# Designing an antibody Fv against an Acidobacteriota 8-oxo-dGTP diphosphatase

The target, 8-oxo-dGTP diphosphatase: MTTVAAGILRRNGEVLICRRAPGSSHAGKWEFPGGKVDGAETPAEALVRELDEELGIVASGLAEIDRYPFAYPGRVPILLVFFDVGSFSGEPENRVFGEIRWARPETFGQFDFLEGDAPLLLSHFGIRPPGMA

The starting Fv, numbered sequentially along each chain: VH: DVQLQESGPSLVKPSQTLSLTCSVTGDSITDDEWSWIRKFPGNRLEYMGYVIDEEITYYNPSLKSRISITRDTSKNQYYLDLNSVTTEDTATYYCANGDSDYWGQGTLVTVSA VL: DIVLTQSPATLSVTPGNSVSLSCRASQSVYKLVHWYQQKSHESPRLLIKYSSELMSGIPSRFSGSGSGTDFTLSINSVETEDFGMYFCQQVLLYPLTFGGGTKLEIK

Co-folded model of the target and the binder:
């Protein structure tokens, strides 16, 4: 099963969120930065590598806060693994996304996040998906 | 030139609360994480935890509910409280910034009856 | 928790010779290992971060290498001020953990 690691980066009460680039799958949707686990990497290793590649930062002090399978309609499931990132060095520099933004968690309901992120948003940020009774 | 300095008692009795202060000069504590590390007899180091603000802290699970790390930005200080100490908490206590490139001088705290 | 095993526990060396200190992690930590020096009655001093990044003000005779599980601190031409304790620390996952240390002493 493909594993995707993603990170929650915090600064001054804000969280870094990223908008997927035009021409990519789910273009225009928002996500937390990260990527696929390659080869023999652990999810934590993959996240550190992906944050360096995507944002030019060195992340450290990771704590796993959630993991769960998710499948888009007609697709095989992926395993999503989320980490709180305790520290990072450098200033995030957008190398791959359509946009990166520091946003307060209470505003997350204003952003169109990937469907796979909905469980994390509900359990860790209190954001209910649209249309839930 | 950032400087950190620990202060507090050098002797604490078992079952009491160990309380230490880290005074920071040369920079503001508002935008960084601030850590406590201790060194036991026999040279074993333990990362105890950190504080960024009143709502973002980390505590080593080995210390569980015994530890509290807080800060006072108006005094540019942060604090360690360790409850219900035993002789096994005897150690040299250090404060340090998040990158661990600035450390206090360390303060030996002995826990004995 | 990630366990770091340092070897040897004690390393005796004549000033002028070169040494290597080993740190092995119980699981991969990528390159996220720091190295500290601690002399008697002093606080730890950060020498190397992220396996190989030499800190400002640290002599160039110190160097670090490794990734994954195996890490090395090297001191080329040891000087008398280099004797003391050396610790590695992993900074990938909380709780952050330290190795048990290597004592570098005069032969």

All structures and binding outcomes here were predicted computationally, not measured.

## Light-chain Leu92 to Pro and Leu93 to Arg

Our read on light-chain Leu92 to Pro with Leu93 to Arg was a large predicted loss in affinity, leaving the starting design as the incumbent. Both CDR-L3 leucines had rested on target Ala44, and Leu92 had formed backbone hydrogen bonds with target Gly61 and Leu62. The mutant had no reliable pose. Proline lacks a backbone NH and may have disrupted that pairing.

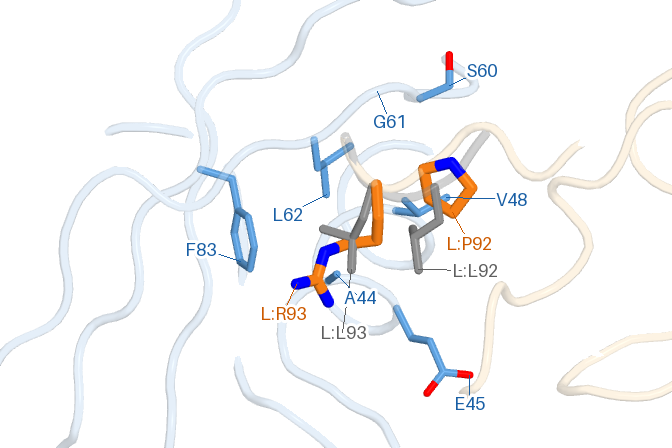
Light-chain Leu92 to Pro and Leu93 to Arg, overlaid on the earlier pose near target Ala44, Gly61 and Leu62, with old side chains gray, new ones orange and target residues blue. These views use one predicted model apiece and draw its polar contacts as dashes; a bond that most other predictions lack is treated as absent in the text.

## Light-chain Tyr30 to Asp and Leu32 to Thr

For light-chain Tyr30 to Asp with Leu32 to Thr, the model indicated severely impaired binding. Both original CDR-L1 residues had covered Val48 on a target helix, and Tyr30 also met target Glu45. No dependable pose emerged. Plausibly, Asp repelled Glu45 and the smaller, polar pair covered the valine poorly.

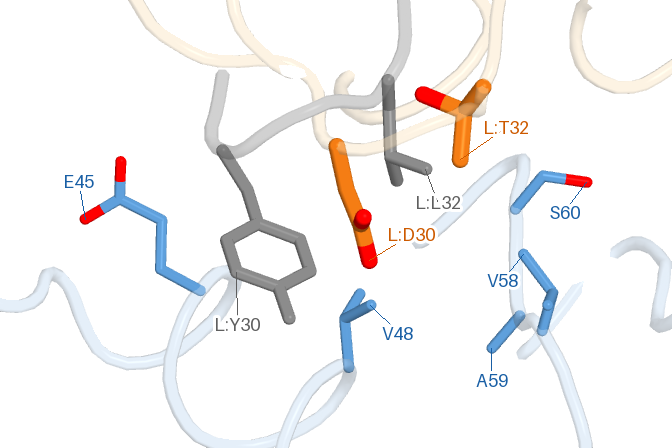
Light-chain Tyr30 to Asp and Leu32 to Thr near target Glu45, Val48 and Val58.

## Heavy-chain Tyr50 to Thr and light-chain Leu92 to Trp

Introduced into the incumbent, heavy-chain Tyr50 to Thr and light-chain Leu92 to Trp produced a large predicted loss in binding. Tyr50 had only grazed target Gly86, whereas Leu92 had sat against target Ala44 and Val48. Tryptophan may have been too bulky there, but the mutant could not be placed with confidence.

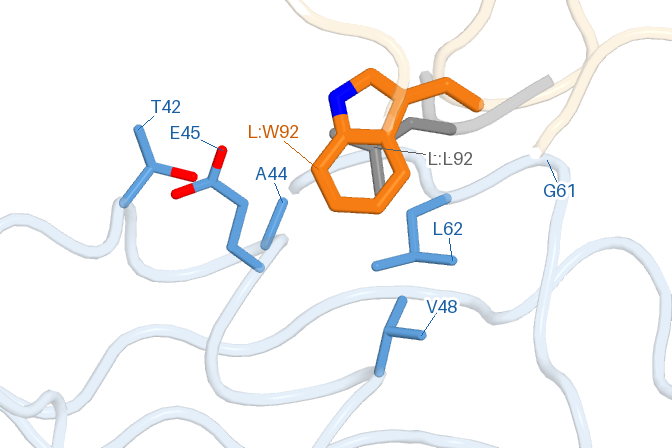
Light-chain Leu92 to Trp near target Ala44, Glu45 and Val48.

## Light-chain Tyr30 to Asn and Leu96 to Val

Once light-chain Tyr30 to Asn and Leu96 to Val were introduced, the Fv was expected to bind far more weakly. Tyr30 had lain against target Glu45 and Val48, while Leu96 just reached target Gly61. With no trustworthy pose, it was unclear which shortened side chain mattered.

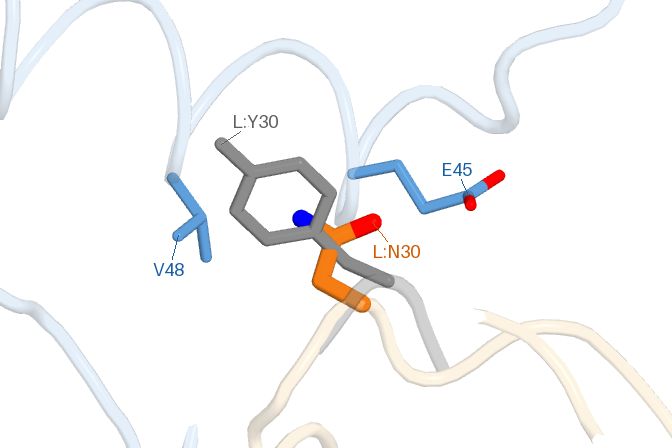
Light-chain Tyr30 to Asn beside target Glu45 and Val48.

## Heavy-chain Tyr50 to Ala and light-chain Leu93 to Phe

When heavy-chain Tyr50 to Ala and light-chain Leu93 to Phe entered the incumbent, predicted binding was weakened. Phe93 kept the leucine's contacts with target Ala44 and Leu62, but Ala50 lost the tyrosine's light touch on target Gly86. New packing elsewhere, including heavy-chain Ile56 on target Arg10, did not compensate. Removing the tyrosine ring may have left a gap.

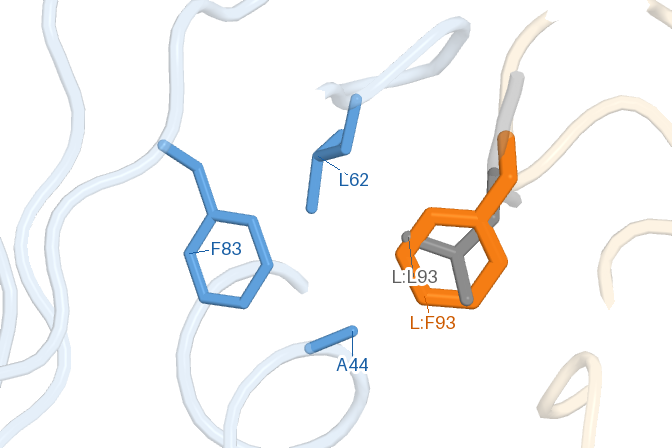
Light-chain Leu93 to Phe near target Ala44, Leu62 and Phe83.

## Light-chain Ser28 to Asn and Val91 to Gln

We read light-chain Ser28 to Asn with Val91 to Gln as a large loss in predicted affinity. Asn28 lost the serine's hydrogen bond to target Glu45. Gln91 kept the backbone bond to target Gly61 but stopped packing against Ser60. The pose shifted, gaining contacts with target Ala63 and shedding others with Ala44, Val48 and Val58. Glutamine may have been too long so close to the target strand.

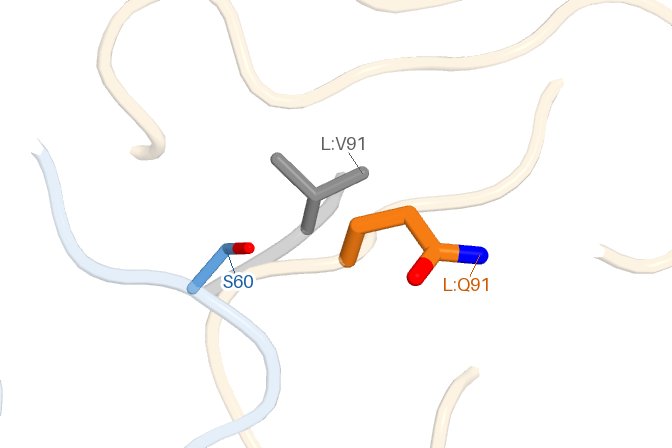
Light-chain Val91 to Gln beside target Ser60.

## Light-chain Leu32 to Val and Leu96 to Val

The model's verdict on light-chain Leu32 to Val with Leu96 to Val was sharply impaired binding. The leucines had contacted target Val48 and, faintly, Gly61, respectively. The mutant had no credible pose. Both replacements stayed hydrophobic, so reach or shape may have mattered.

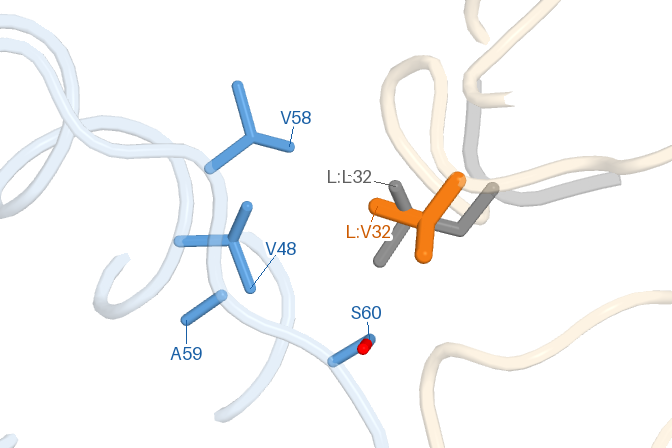
Light-chain Leu32 to Val near target Val48, Val58 and Ser60.

## Light-chain Val91 to Ala and Tyr94 to Glu

Added to the incumbent, light-chain Val91 to Ala and Tyr94 to Glu produced a predicted gain in binding, and this mutant took over. Ala91 gave up packing on target Ser60, while Glu94 kept the contact with Gly61 and added Ala63. Both retained their backbone bonds. Light-chain Tyr50 gained a hydrogen bond to target Ser89, and heavy-chain Ile56 met target Arg10. Slimmer side chains perhaps let the loop settle against the strand.

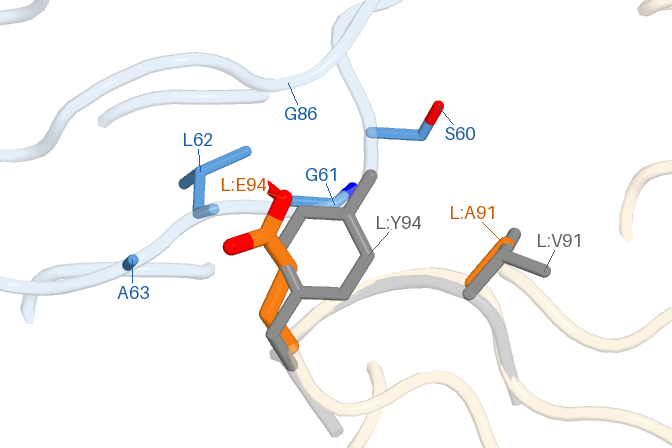
Light-chain Val91 to Ala and Tyr94 to Glu along target Ser60, Gly61, Leu62 and Ala63.

## Light-chain Tyr30 to Ile and Leu92 to Ile

With light-chain Tyr30 to Ile and Leu92 to Ile in place, the Fv became a much weaker binder in the prediction. Ile30 still covered target Glu45 and Val48. Ile92 kept its backbone bonds and extended its packing from target Ala44 to Glu45 and Val48. The contacts did not explain the loss.

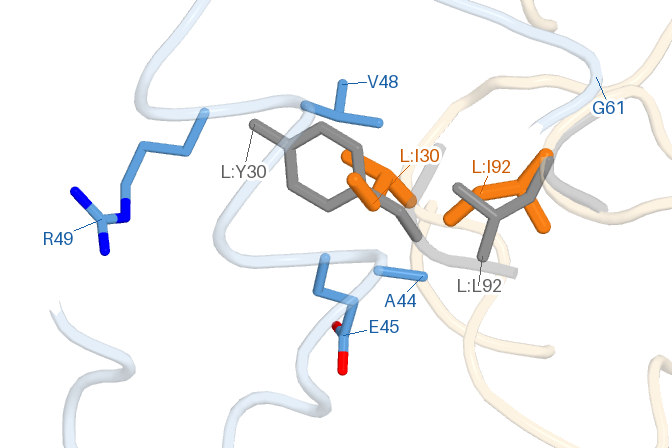
Light-chain Tyr30 to Ile and Leu92 to Ile near target Ala44, Glu45 and Val48.

## Heavy-chain Tyr50 to Trp and Glu55 to Leu, light-chain Ala91 to Thr and Leu96 to Thr

When heavy-chain Tyr50 to Trp and Glu55 to Leu were combined with light-chain Ala91 to Thr and Leu96 to Thr, modelled binding was weakened. In the incumbent, heavy-chain Tyr50 packed against target Gly86 and hydrogen-bonded to its backbone. Tryptophan, lacking the hydroxyl, only brushed it, a possible cause. Leu55 and Thr96 lost already marginal contacts, while Thr91 kept the backbone bond to target Gly61.

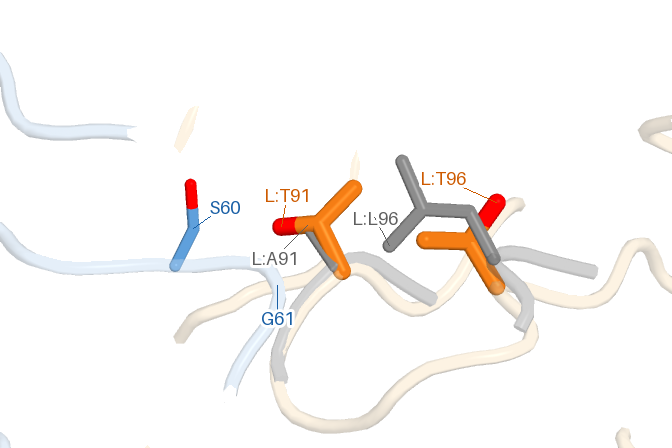
Light-chain Ala91 to Thr and Leu96 to Thr near target Ser60 and Gly61.

## Heavy-chain Glu33 to Asn and Asp99 to His

Our read on heavy-chain Glu33 to Asn with Asp99 to His was a large predicted gain in affinity, and both were carried forward. In CDR-H1, Glu33 had merely skimmed target Ser87, whereas Asn33 hydrogen-bonded to the Gly86 backbone. In CDR-H3, Asp99 had made no lasting contact, whereas His99 lay against target Ser89. This uncharged stretch of strand probably suited neutral polar groups better than carboxylates, which are costly to bury.

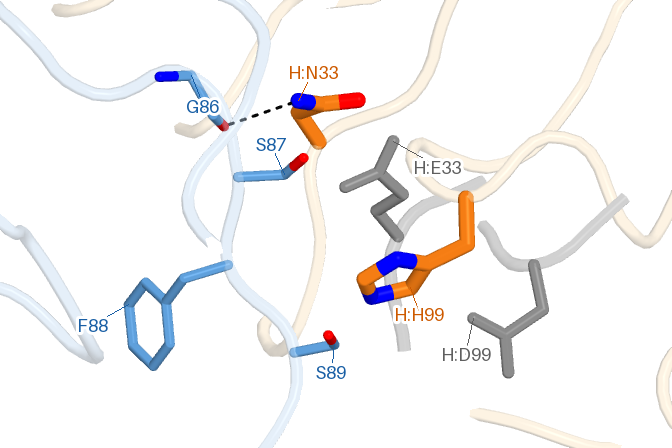
Heavy-chain Glu33 to Asn and Asp99 to His along target Gly86, Ser87 and Ser89.

## Heavy-chain Tyr50 to Arg and light-chain Leu92 to Thr

For heavy-chain Tyr50 to Arg with light-chain Leu92 to Thr, the model indicated impaired binding. Arg50 traded packing on target Gly86 for glancing contacts. Thr92 kept its backbone bonds but no longer reached target Ala44. The lost packing probably outweighed gains elsewhere, including a hydrogen bond from heavy-chain Tyr58 to target Asp84.

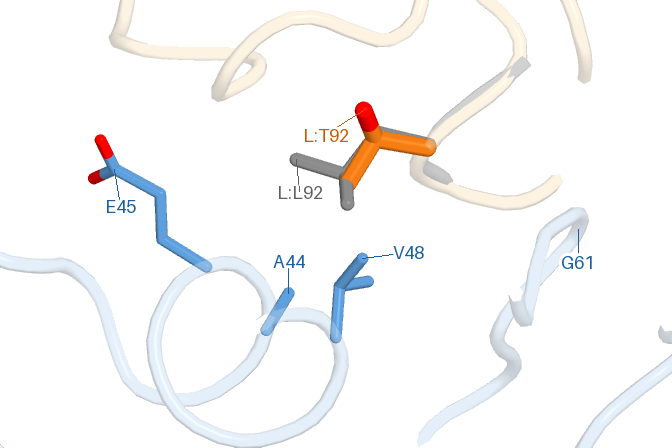
Light-chain Leu92 to Thr near target Ala44, Val48 and Gly61.

## Heavy-chain Ile52 to Tyr and Gly98 to Leu, light-chain Tyr30 to Leu and Leu92 to Phe

Introduced together, heavy-chain Ile52 to Tyr and Gly98 to Leu with light-chain Tyr30 to Leu and Leu92 to Phe produced a predicted gain in binding, giving a new incumbent. Ile52 had scarcely met target Gly86, but the longer Tyr52 lay against Arg10 and hydrogen-bonded to the Gly13 backbone. Heavy-chain Asp31 also engaged target Arg11 and Asn12. Leu98 made no stable contact.

On the target helix, Leu30 added Glu45 to its Val48 contact, and Phe92 spread from Ala44 onto both. Heavy-chain His99 lost its packing on target Ser89, and light-chain Ser28 and Leu32 loosened from the helix. The wider footprint plausibly outweighed these losses, though no single mutation could be credited.

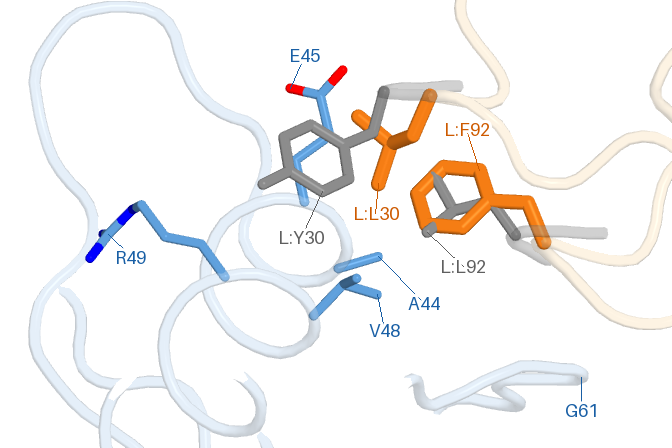
Light-chain Tyr30 to Leu and Leu92 to Phe near target Ala44, Glu45 and Val48.

## Light-chain Leu32 to Ile and Tyr50 to Val

Once light-chain Leu32 to Ile and Tyr50 to Val were introduced, the Fv was predicted to bind neither more tightly nor more weakly, so the incumbent stayed. Ile32 firmed up a faint contact with target Val48. In CDR-L2, Val50 lost the tyrosine's packing and hydrogen bond at target Ser89 and only grazed Val58. The effects may have cancelled.

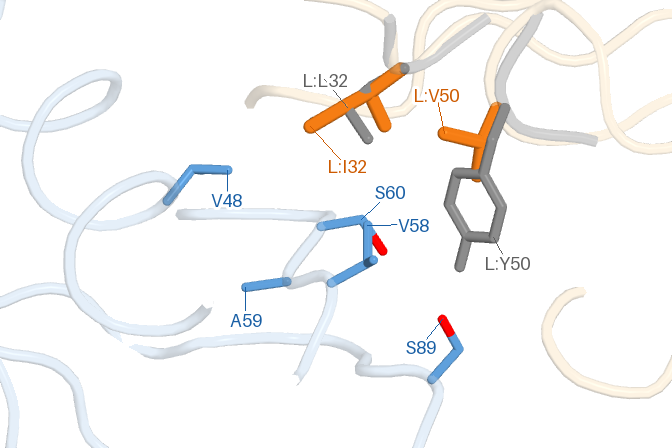
Light-chain Leu32 to Ile and Tyr50 to Val near target Val48, Val58 and Ser89.

## Heavy-chain Asp31 to Leu and Tyr52 to Gln, light-chain Leu32 to Ile and Phe92 to His

When heavy-chain Asp31 to Leu and Tyr52 to Gln joined light-chain Leu32 to Ile and Phe92 to His, predicted binding was greatly weakened. Leu31 lost target Arg11 and the hydrogen bond to Asn12. Gln52 lost the Gly13 bond and hardly reached Arg10. Heavy-chain Asn33 and Tyr50 also lost their bonds to target Arg10, and Tyr50 its bond to Asp84. Ile32 again met target Val48, but His92 packed only on Ala44. The unravelling network around Arg10 was a likely contributor.

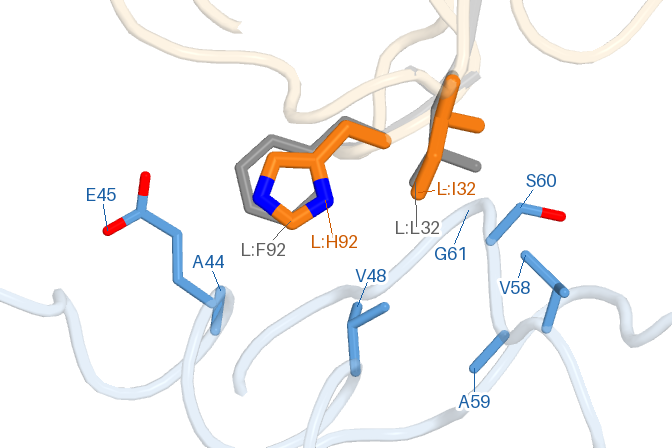
Light-chain Leu32 to Ile and Phe92 to His near target Ala44, Glu45 and Val48.

## Heavy-chain Tyr52 to Phe, light-chain Ser28 to Val, Leu30 to Phe and Tyr50 to Thr

We read heavy-chain Tyr52 to Phe with light-chain Ser28 to Val, Leu30 to Phe and Tyr50 to Thr as a large loss in predicted affinity. Phe52 still lay against target Arg10 but had no hydroxyl for Gly13, and heavy-chain Asp31 slipped off target Arg11. Val28 and Phe30 kept their predecessors' contacts, while Thr50 lost target Val58 and Ser89. Because shrinking light-chain Tyr50 had been tolerated before, the missing Tyr52 hydroxyl was a plausible, unproven cause.

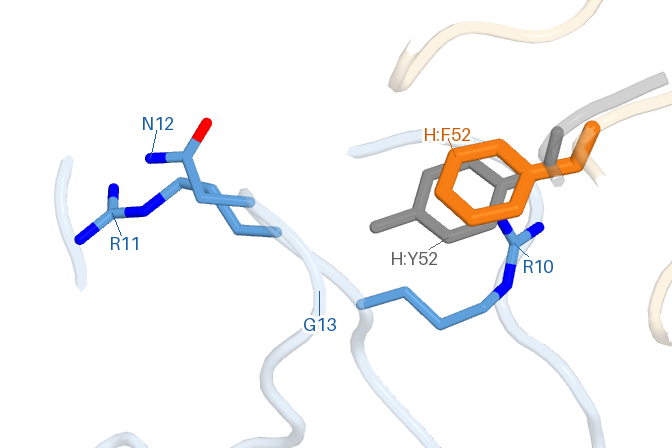
Heavy-chain Tyr52 to Phe near target Arg10, Arg11, Asn12 and Gly13.

## Light-chain Leu30 to Asn and Tyr50 to Phe

For light-chain Leu30 to Asn with Tyr50 to Phe, the model indicated essentially unaltered binding, and the incumbent was kept. Asn30 left target Glu45 and only brushed Val48, but light-chain Ser28 regained its Glu45 hydrogen bond. Phe50 still packed on target Val58 and Ser89, suggesting that the lost hydrogen bond to Ser89 was dispensable. Asn30 had earlier accompanied a large predicted loss, so its effect apparently depended on the other residues present.

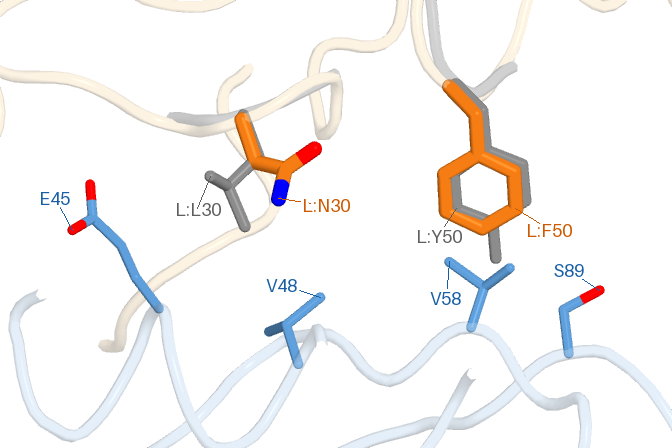
Light-chain Leu30 to Asn and Tyr50 to Phe near target Glu45, Val48, Val58 and Ser89.

## The overall best design

The best design was the last incumbent: VH: DVQLQESGPSLVKPSQTLSLTCSVTGDSITDDNWSWIRKFPGNRLEYMGYVYDEEITYYNPSLKSRISITRDTSKNQYYLDLNSVTTEDTATYYCANLHSDYWGQGTLVTVSA VL: DIVLTQSPATLSVTPGNSVSLSCRASQSVLKLVHWYQQKSHESPRLLIKYSSELMSGIPSRFSGSGSGTDFTLSINSVETEDFGMYFCQQAFLEPLTFGGGTKLEIK

Its new residues were heavy-chain Asn33, Tyr52, Leu98 and His99, and light-chain Leu30, Ala91, Phe92 and Glu94. It was predicted to bind far better than the starting Fv, with a confidently modelled interface.

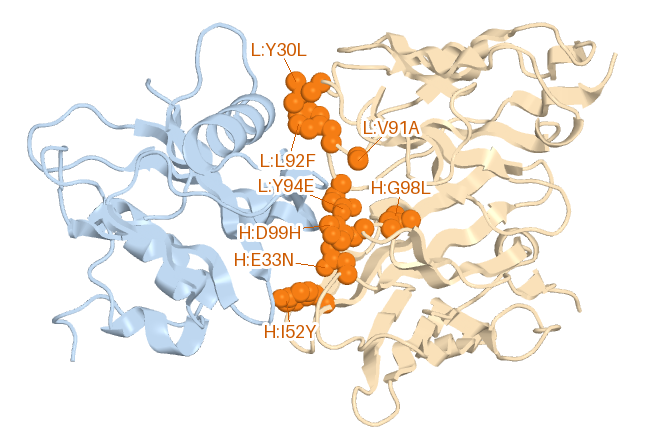
The final complex, with the target pale blue, the binder pale orange and side chains that differ from the start as orange spheres.

## What this target wants from a binder

The predictions favored backbone pairing of light-chain residues 91, 92 and 94 with target Gly61 and Leu62, with small Ala at 91 and Glu at 94. On the helix bearing target Ala44, Glu45 and Val48, they favored hydrophobic cover from light-chain Phe92 and Leu30, although position 30 could also accept Asn. Light-chain position 50 was fairly forgiving.

From the heavy chain, they favored hydrogen-bonding side chains: Asn33 for target Arg10 and Gly86, Tyr50 for Arg10 and Asp84, Tyr52 for Gly13 while packing on Arg10, Asp31 for Asn12, and His99 for Ser87.

Every mutant that replaced heavy-chain Tyr50, heavy-chain Tyr52 or light-chain Leu96 was predicted to bind worse. So were those with Pro, Trp, Ile, Thr or His at light-chain 92, Gln or Thr at 91, or Asp or Ile at 30. These mutations always came with others, so the predictions argued for avoiding them without establishing the cost of any one alone.